The target is an LYR motif containing domain-containing protein from seed plants (Spermatophyta), or possibly one domain of it.

Target sequence: MVKGLVWATAEDLARNRPAILSLYRQILRCLNSPKLPLTLAARLAKKGEARAIFLLASEERSLHNIADLMDAGEYTISLLQKGEVP

Starting nanobody, numbered sequentially along the chain: QVQLVESGGGLVQAGGSLKVSCAASGRTSSILRMAWFRQAPGKEREFVSGINSAGFIIYADSVKGRFTISRDNTKNTVSLQMDSLKPEDTAVYYCAAKDKANALKSGIEAFGYWGQGTQVTVSS

The predicted pose of the binder on its target:
């Protein structure tokens, strides 16, 4: 459920785009780590999943919902850095 | 265990400016997002602005264009520059932090760490 709706304007999205892209790139970088116990096929599938989530987030109009997704992404990065796959 | 300490509140005339700051200490690497909330007498605590570790920023509509949030990663400090202040901005301003333990939670309940608050009073 969305807590308080703050509609994203074009200016809001432009201001925040570098932060969103930086998180996306970090997730992809973590998925390339040889520490992860993934086959090539599983690794590609996880990258596709990450791409799909960020494409869906690009359609989100609630800034609070976008921030919640980024929080989940940051948590996912911490798991990947420990060698865990969500 | 994160501790948050606000500073910079005070009394200012309408149209004036103030800057409030929040210093985080303890396990600051666990912080996902920091935010400012405010509470005026007789009203519910409301979101003002937030910033995450990647620099993603949100402003409430009532402060957009007048308030600027910023973060200094080297000092673990988040600041809120408040310009063009109105009497309606009078409130206790609280710094809050969402950490990784609450990563999948939404809303105000996800903010598990709170400062003591700093009073901002805008006189007409």

Structures and outcomes alike come from computer predictions, so the effect of each change is inferred rather than measured.

The starting nanobody is the first reference. The first mutant carries Glu109Asp, at a CDR3 residue with no stable target contact. Computed binding stays about the same. The shorter aspartate also finds no partner, which probably explains why the change matters so little.

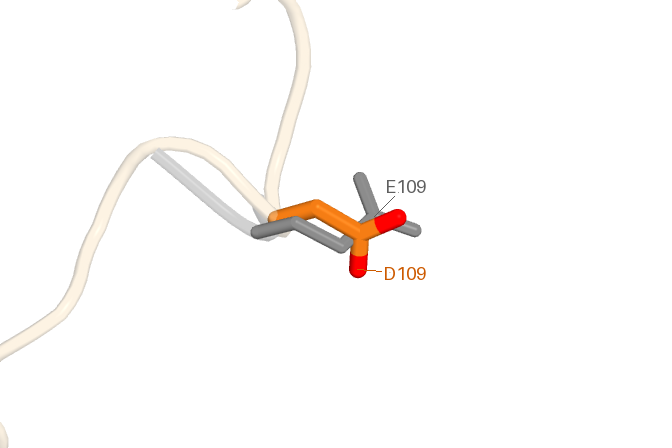
Glu109Asp, with no target residue near enough to draw; close-ups show the old side chain in gray, the new one in orange and target residues in blue. Each close-up shows one of several predicted models, with close polar atoms joined by dashes; a bond that most other predictions lack is treated as absent in the text.

Ile57Tyr alters a CDR2 residue whose backbone hydrogen-bonds to target Asn16. The mutant performs much like the reference in silico. Tyrosine instead lies against target Arg15 and hydrogen-bonds to it, while the salt bridge from binder Lys64 to target Asp12 disappears. Gains and losses may cancel.

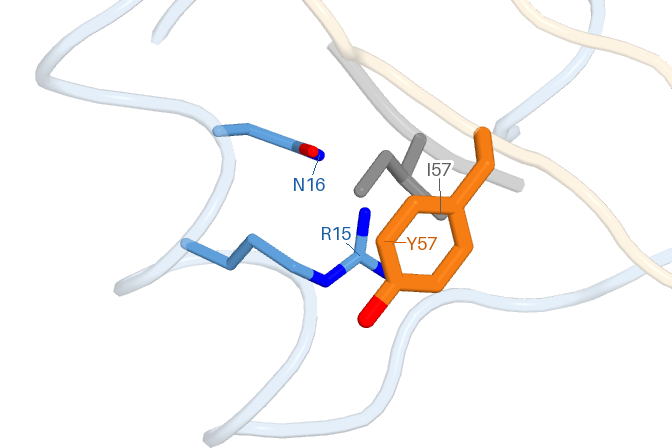
Ile57Tyr with target Arg15 and Asn16.

Phe56Met and Gly107Tyr are made together. In CDR2, Phe56 rests on target Asn16, Ile20, Ile66, Ala67 and Met70, while Gly107 in CDR3 only grazes target Lys3. The pair is predicted to bind more weakly. Methionine keeps most of the patch but trades Ile20 for Leu63, and Tyr107 meets target His64. A flexible chain may fill this largely hydrophobic site less well than a ring, though either change could be responsible.

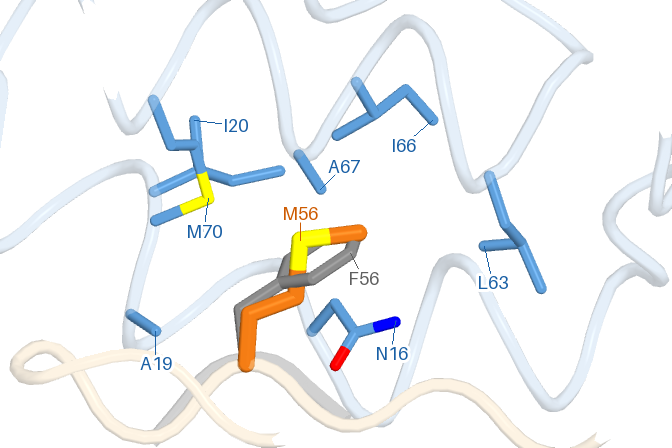
Phe56Met with target Asn16, Ala19, Ile20, Leu63, Ile66, Ala67 and Met70.

The next mutant combines Arg33Ile with Gly107Trp. Arg33, in CDR1, contacts target Ala67 and forms salt bridges with Asp68 and Asp71, whereas Gly107 is peripheral. Computed binding falls sharply. No reliable bound arrangement emerges, so new contacts cannot be read. Removing a positive charge beside the aspartates is a plausible cause, but so is the bulk of tryptophan.

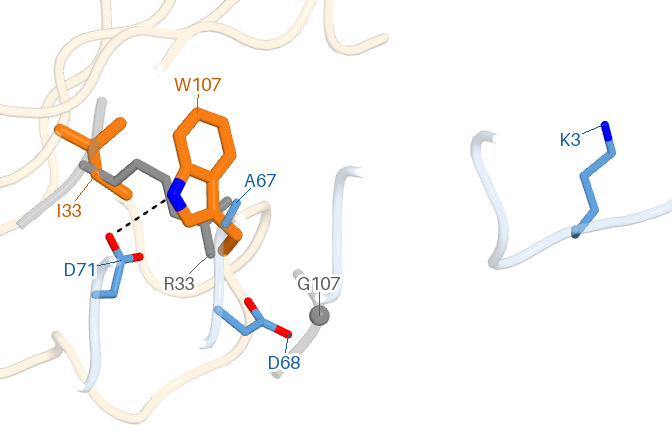
Arg33Ile and Gly107Trp with target Lys3, Ala67, Asp68 and Asp71.

Leu32Pro replaces a CDR1 side chain that leans on target Asp71 and Glu74. Predicted binding is essentially unchanged. Proline retains only the Glu74 contact, and binder Ser106 loses its hydrogen bond to target Asp68, suggesting that neither lost interaction is critical.

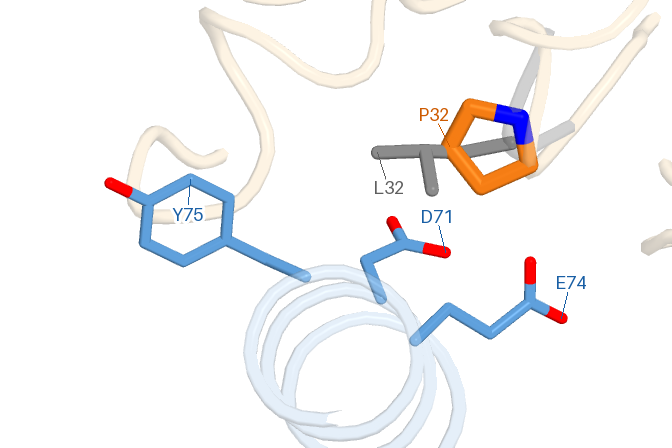
Leu32Pro with target Asp71, Glu74 and Tyr75.

Leu32Pro is then paired with Phe56Ile, altering both the contact with target Asp71 and Glu74 and the ring over the hydrophobic patch. This mutant underperforms in silico. Pro32 only skims the target, Ile56 holds just Asn16 and Met70, and binder Ile57 and Lys64 lose their polar links. Since proline alone is tolerated, the likelier cause is isoleucine, which is too short to span the patch.

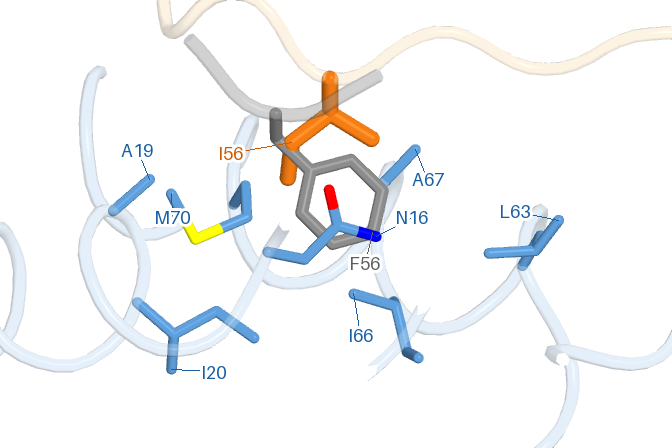
Phe56Ile with target Asn16, Ala19, Ile20, Leu63, Ile66, Ala67 and Met70.

Arg33Lys keeps the charge of the residue that sits against target Ala67 and Asp71 and pairs with both Asp68 and Asp71. Computed binding goes down. Lysine preserves the salt bridges but loses the close packing. Charge alone therefore seems insufficient, and arginine's broad, flat guanidinium group probably fits this surface better.

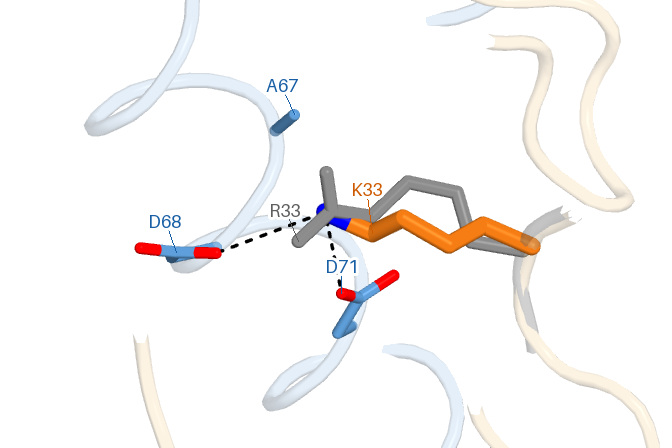
Arg33Lys with target Ala67, Asp68 and Asp71.

Ser106Thr adds a methyl group to the CDR3 residue that hydrogen-bonds to target Asp68. The prediction hardly moves. Threonine touches Asp68 without the hydrogen bond, another sign that this bond contributes little.

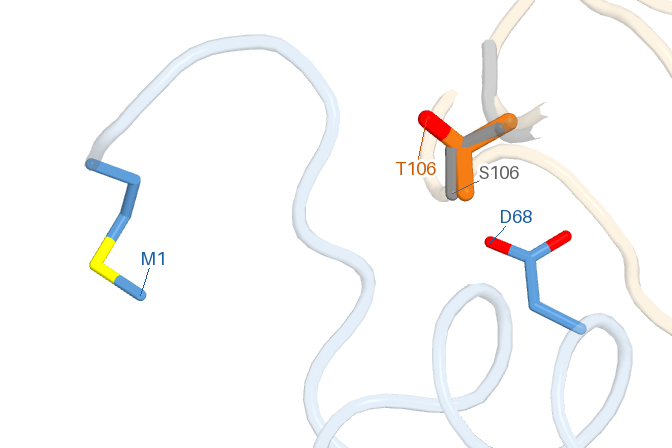
Ser106Thr with target Met1 and Asp68.

Ile58Tyr changes a CDR2 residue lying against target Leu63 and His64. The mutant is predicted to bind more tightly and becomes the reference. Tyrosine keeps those neighbors and extends to Ala67, although binder Ala54 eases away from target Ala19. The longer, flat side chain probably covers more of this helix face.

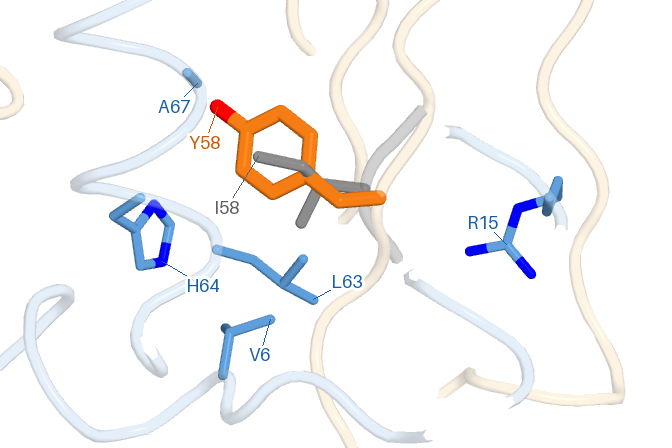
Ile58Tyr with target Val6, Arg15, Leu63, His64 and Ala67.

Glu109Asp is made again, now alongside Tyr58, with the glutamate still lacking a steady partner. Computed binding holds level. Aspartate likewise makes no lasting contact, consistent with a position outside the interface.

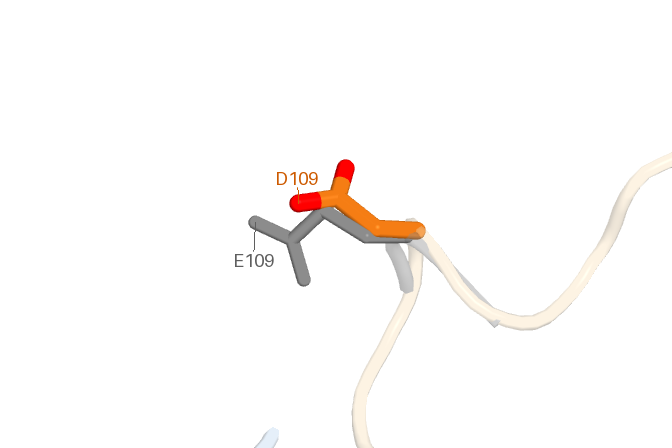
Glu109Asp, with no target residue close enough to be shown.

Phe56His exchanges the ring that, in this reference, contacts target Asn16, Leu63, Ile66, Ala67 and Met70. Weaker binding is predicted. Histidine touches only Ala19 and Met70, binder Tyr58 loses target His64, and binder Asp61 comes near the like-charged target Asp12. A smaller, polar ring seems a poor match here. Together with the methionine and isoleucine mutants, this points to a need for both size and hydrophobicity.

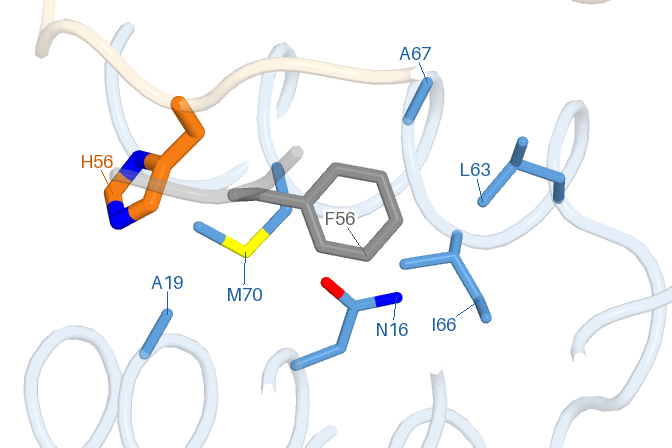
Phe56His with target Asn16, Ala19, Leu63, Ile66, Ala67 and Met70.

Leu32Ile and Lys100Leu come as a pair. Leu32 contacts target Asp71 and Glu74, while Lys100 in CDR3 now only brushes Tyr75 and Ser78. The mutant outperforms the reference in silico, and both changes are carried forward. Ile32 keeps the same partners, Leu100 settles against target Glu74, and binder Leu104 gains target Tyr75. Snugger nonpolar packing along this helix may be the reason, but the credit cannot be assigned to either change alone.

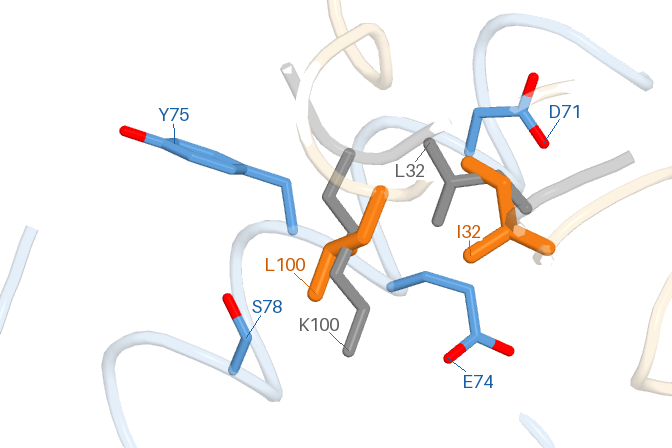
Leu32Ile and Lys100Leu with target Asp71, Glu74, Tyr75 and Ser78.

Ala54Ile is combined with the reversion Leu100Lys. Ala54, in CDR2, makes only glancing contact with target Ala19 and Met70, and Leu100 adjoins Glu74. There is no clear shift in computed binding. Ile54 reaches target Ala19, Leu23 and Glu74, while Lys100 merely skims Ser78 and binder Phe56 loses target Ile20. A gain at one site may offset a loss at another, or both changes may be neutral.

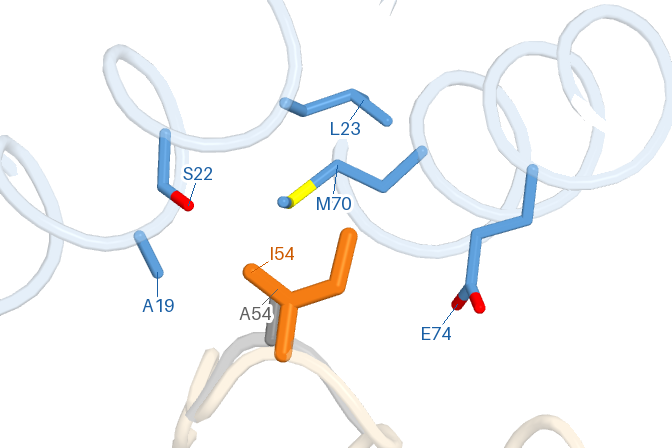
Ala54Ile with target Ala19, Ser22, Leu23, Met70 and Glu74.

Ser106Arg puts a long, charged side chain in place of the serine bonded to target Asp68. The mutant is on a par with the reference in silico. Arginine forms a salt bridge with Asp68 and a hydrogen bond to target Asn65. The cost of desolvating and ordering it may absorb any benefit.

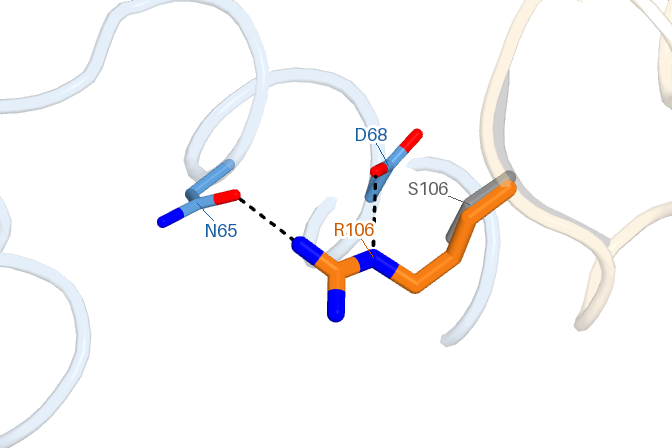
Ser106Arg with target Asn65 and Asp68.

Ser106Gly removes that serine's side chain, and with it the hydroxyl offered to target Asp68. Predicted binding remains comparable. Glycine has only faint contact with the aspartate. With threonine, arginine and glycine all tolerated, this position appears to add little.

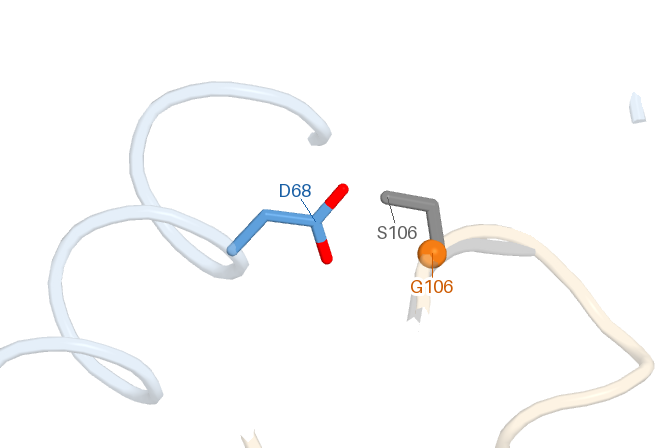
Ser106Gly with target Asp68.

Ala54Tyr enlarges the small residue that sits loosely near target Ala19 and Met70. Computed binding goes up, and this mutant becomes the reference. Tyrosine contacts target Ala19, Ser22, Leu23 and Glu74, and binder Ala103 picks up target Asp71. The ring probably fills space between helices that alanine leaves empty, reaching Ser22 where isoleucine does not.

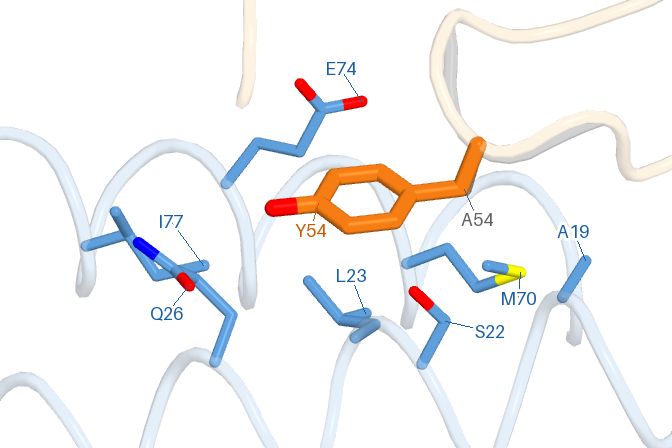
Ala54Tyr with target Ala19, Ser22, Leu23, Gln26, Met70, Glu74 and Ile77.

Tyr54Ala and Tyr58Asp together remove the ring spanning target Ala19, Ser22, Leu23 and Glu74 and the ring over Leu63, His64 and Ala67. The mutant is predicted to bind far more weakly. Ala54 keeps only Ala19. Asp58 touches Leu63 and hydrogen-bonds to His64 but loses Ala67, and binder Lys98 gives up its salt bridge to target Asp68. The reversion presumably undoes the earlier gain, and a negative charge facing this partly hydrophobic, acidic helix probably adds to the loss.

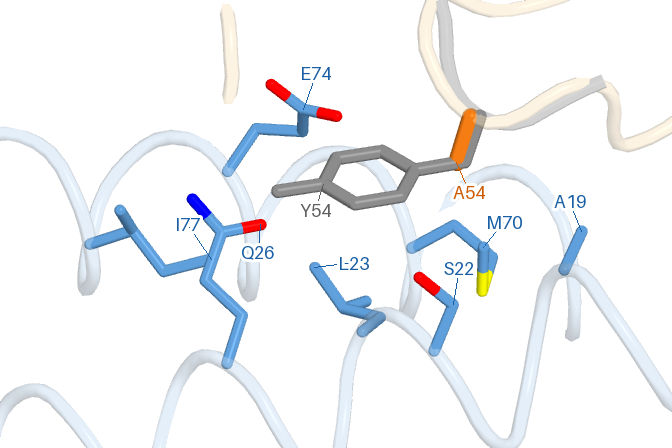
Tyr54Ala with target Ala19, Ser22, Leu23, Gln26, Met70, Glu74 and Ile77.

The best design overall carries Leu32Ile, Ala54Tyr, Ile58Tyr and Lys100Leu. It is predicted to bind far more tightly than the starting nanobody, with a confidently modelled interface.

Final sequence: QVQLVESGGGLVQAGGSLKVSCAASGRTSSIIRMAWFRQAPGKEREFVSGINSYGFIYYADSVKGRFTISRDNTKNTVSLQMDSLKPEDTAVYYCAAKDLANALKSGIEAFGYWGQGTQVTVSS

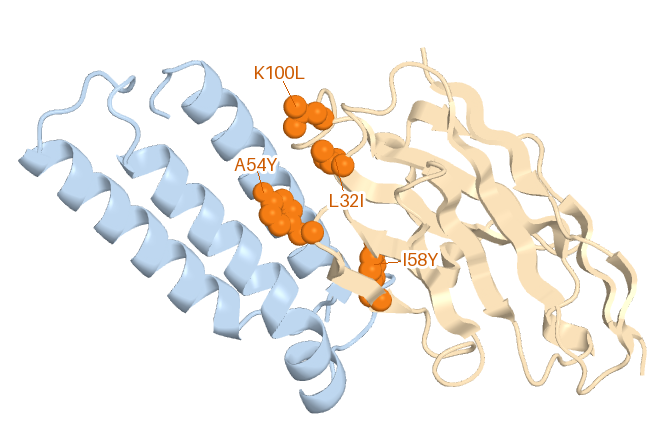
The final complex, with the target in pale blue, the binder in pale orange and side chains that differ from the start as orange spheres.

The predictions favor a binder that lays large aromatic side chains from CDR2 across the target's helices. Tyr54 fills the space by target Ala19, Ser22, Leu23 and Glu74, Phe56 covers the patch around Ile20, Ile66, Ala67 and Met70, and Tyr58 lies over Leu63, His64 and Ala67. Beside this surface, target Asp68 and Asp71 call for positive charge, supplied by binder Arg33 and Lys98, with arginine preferred to lysine at position 33.

Farther along that helix, the favored design places aliphatic residues: binder Ile32 against target Asp71 and Glu74, and binder Leu100, Ala103 and Leu104 around target Tyr75. The evidence for Ile32 and Leu100 applies only to the pair. Binder positions 57, 106 and 109 tolerate the changes tried, and new polar contacts at 57 and 106 bring no computed gain. The predictions argue against replacing Arg33, putting a smaller or more polar residue at position 56, or trading the tyrosines at 54 and 58 for small or acidic side chains.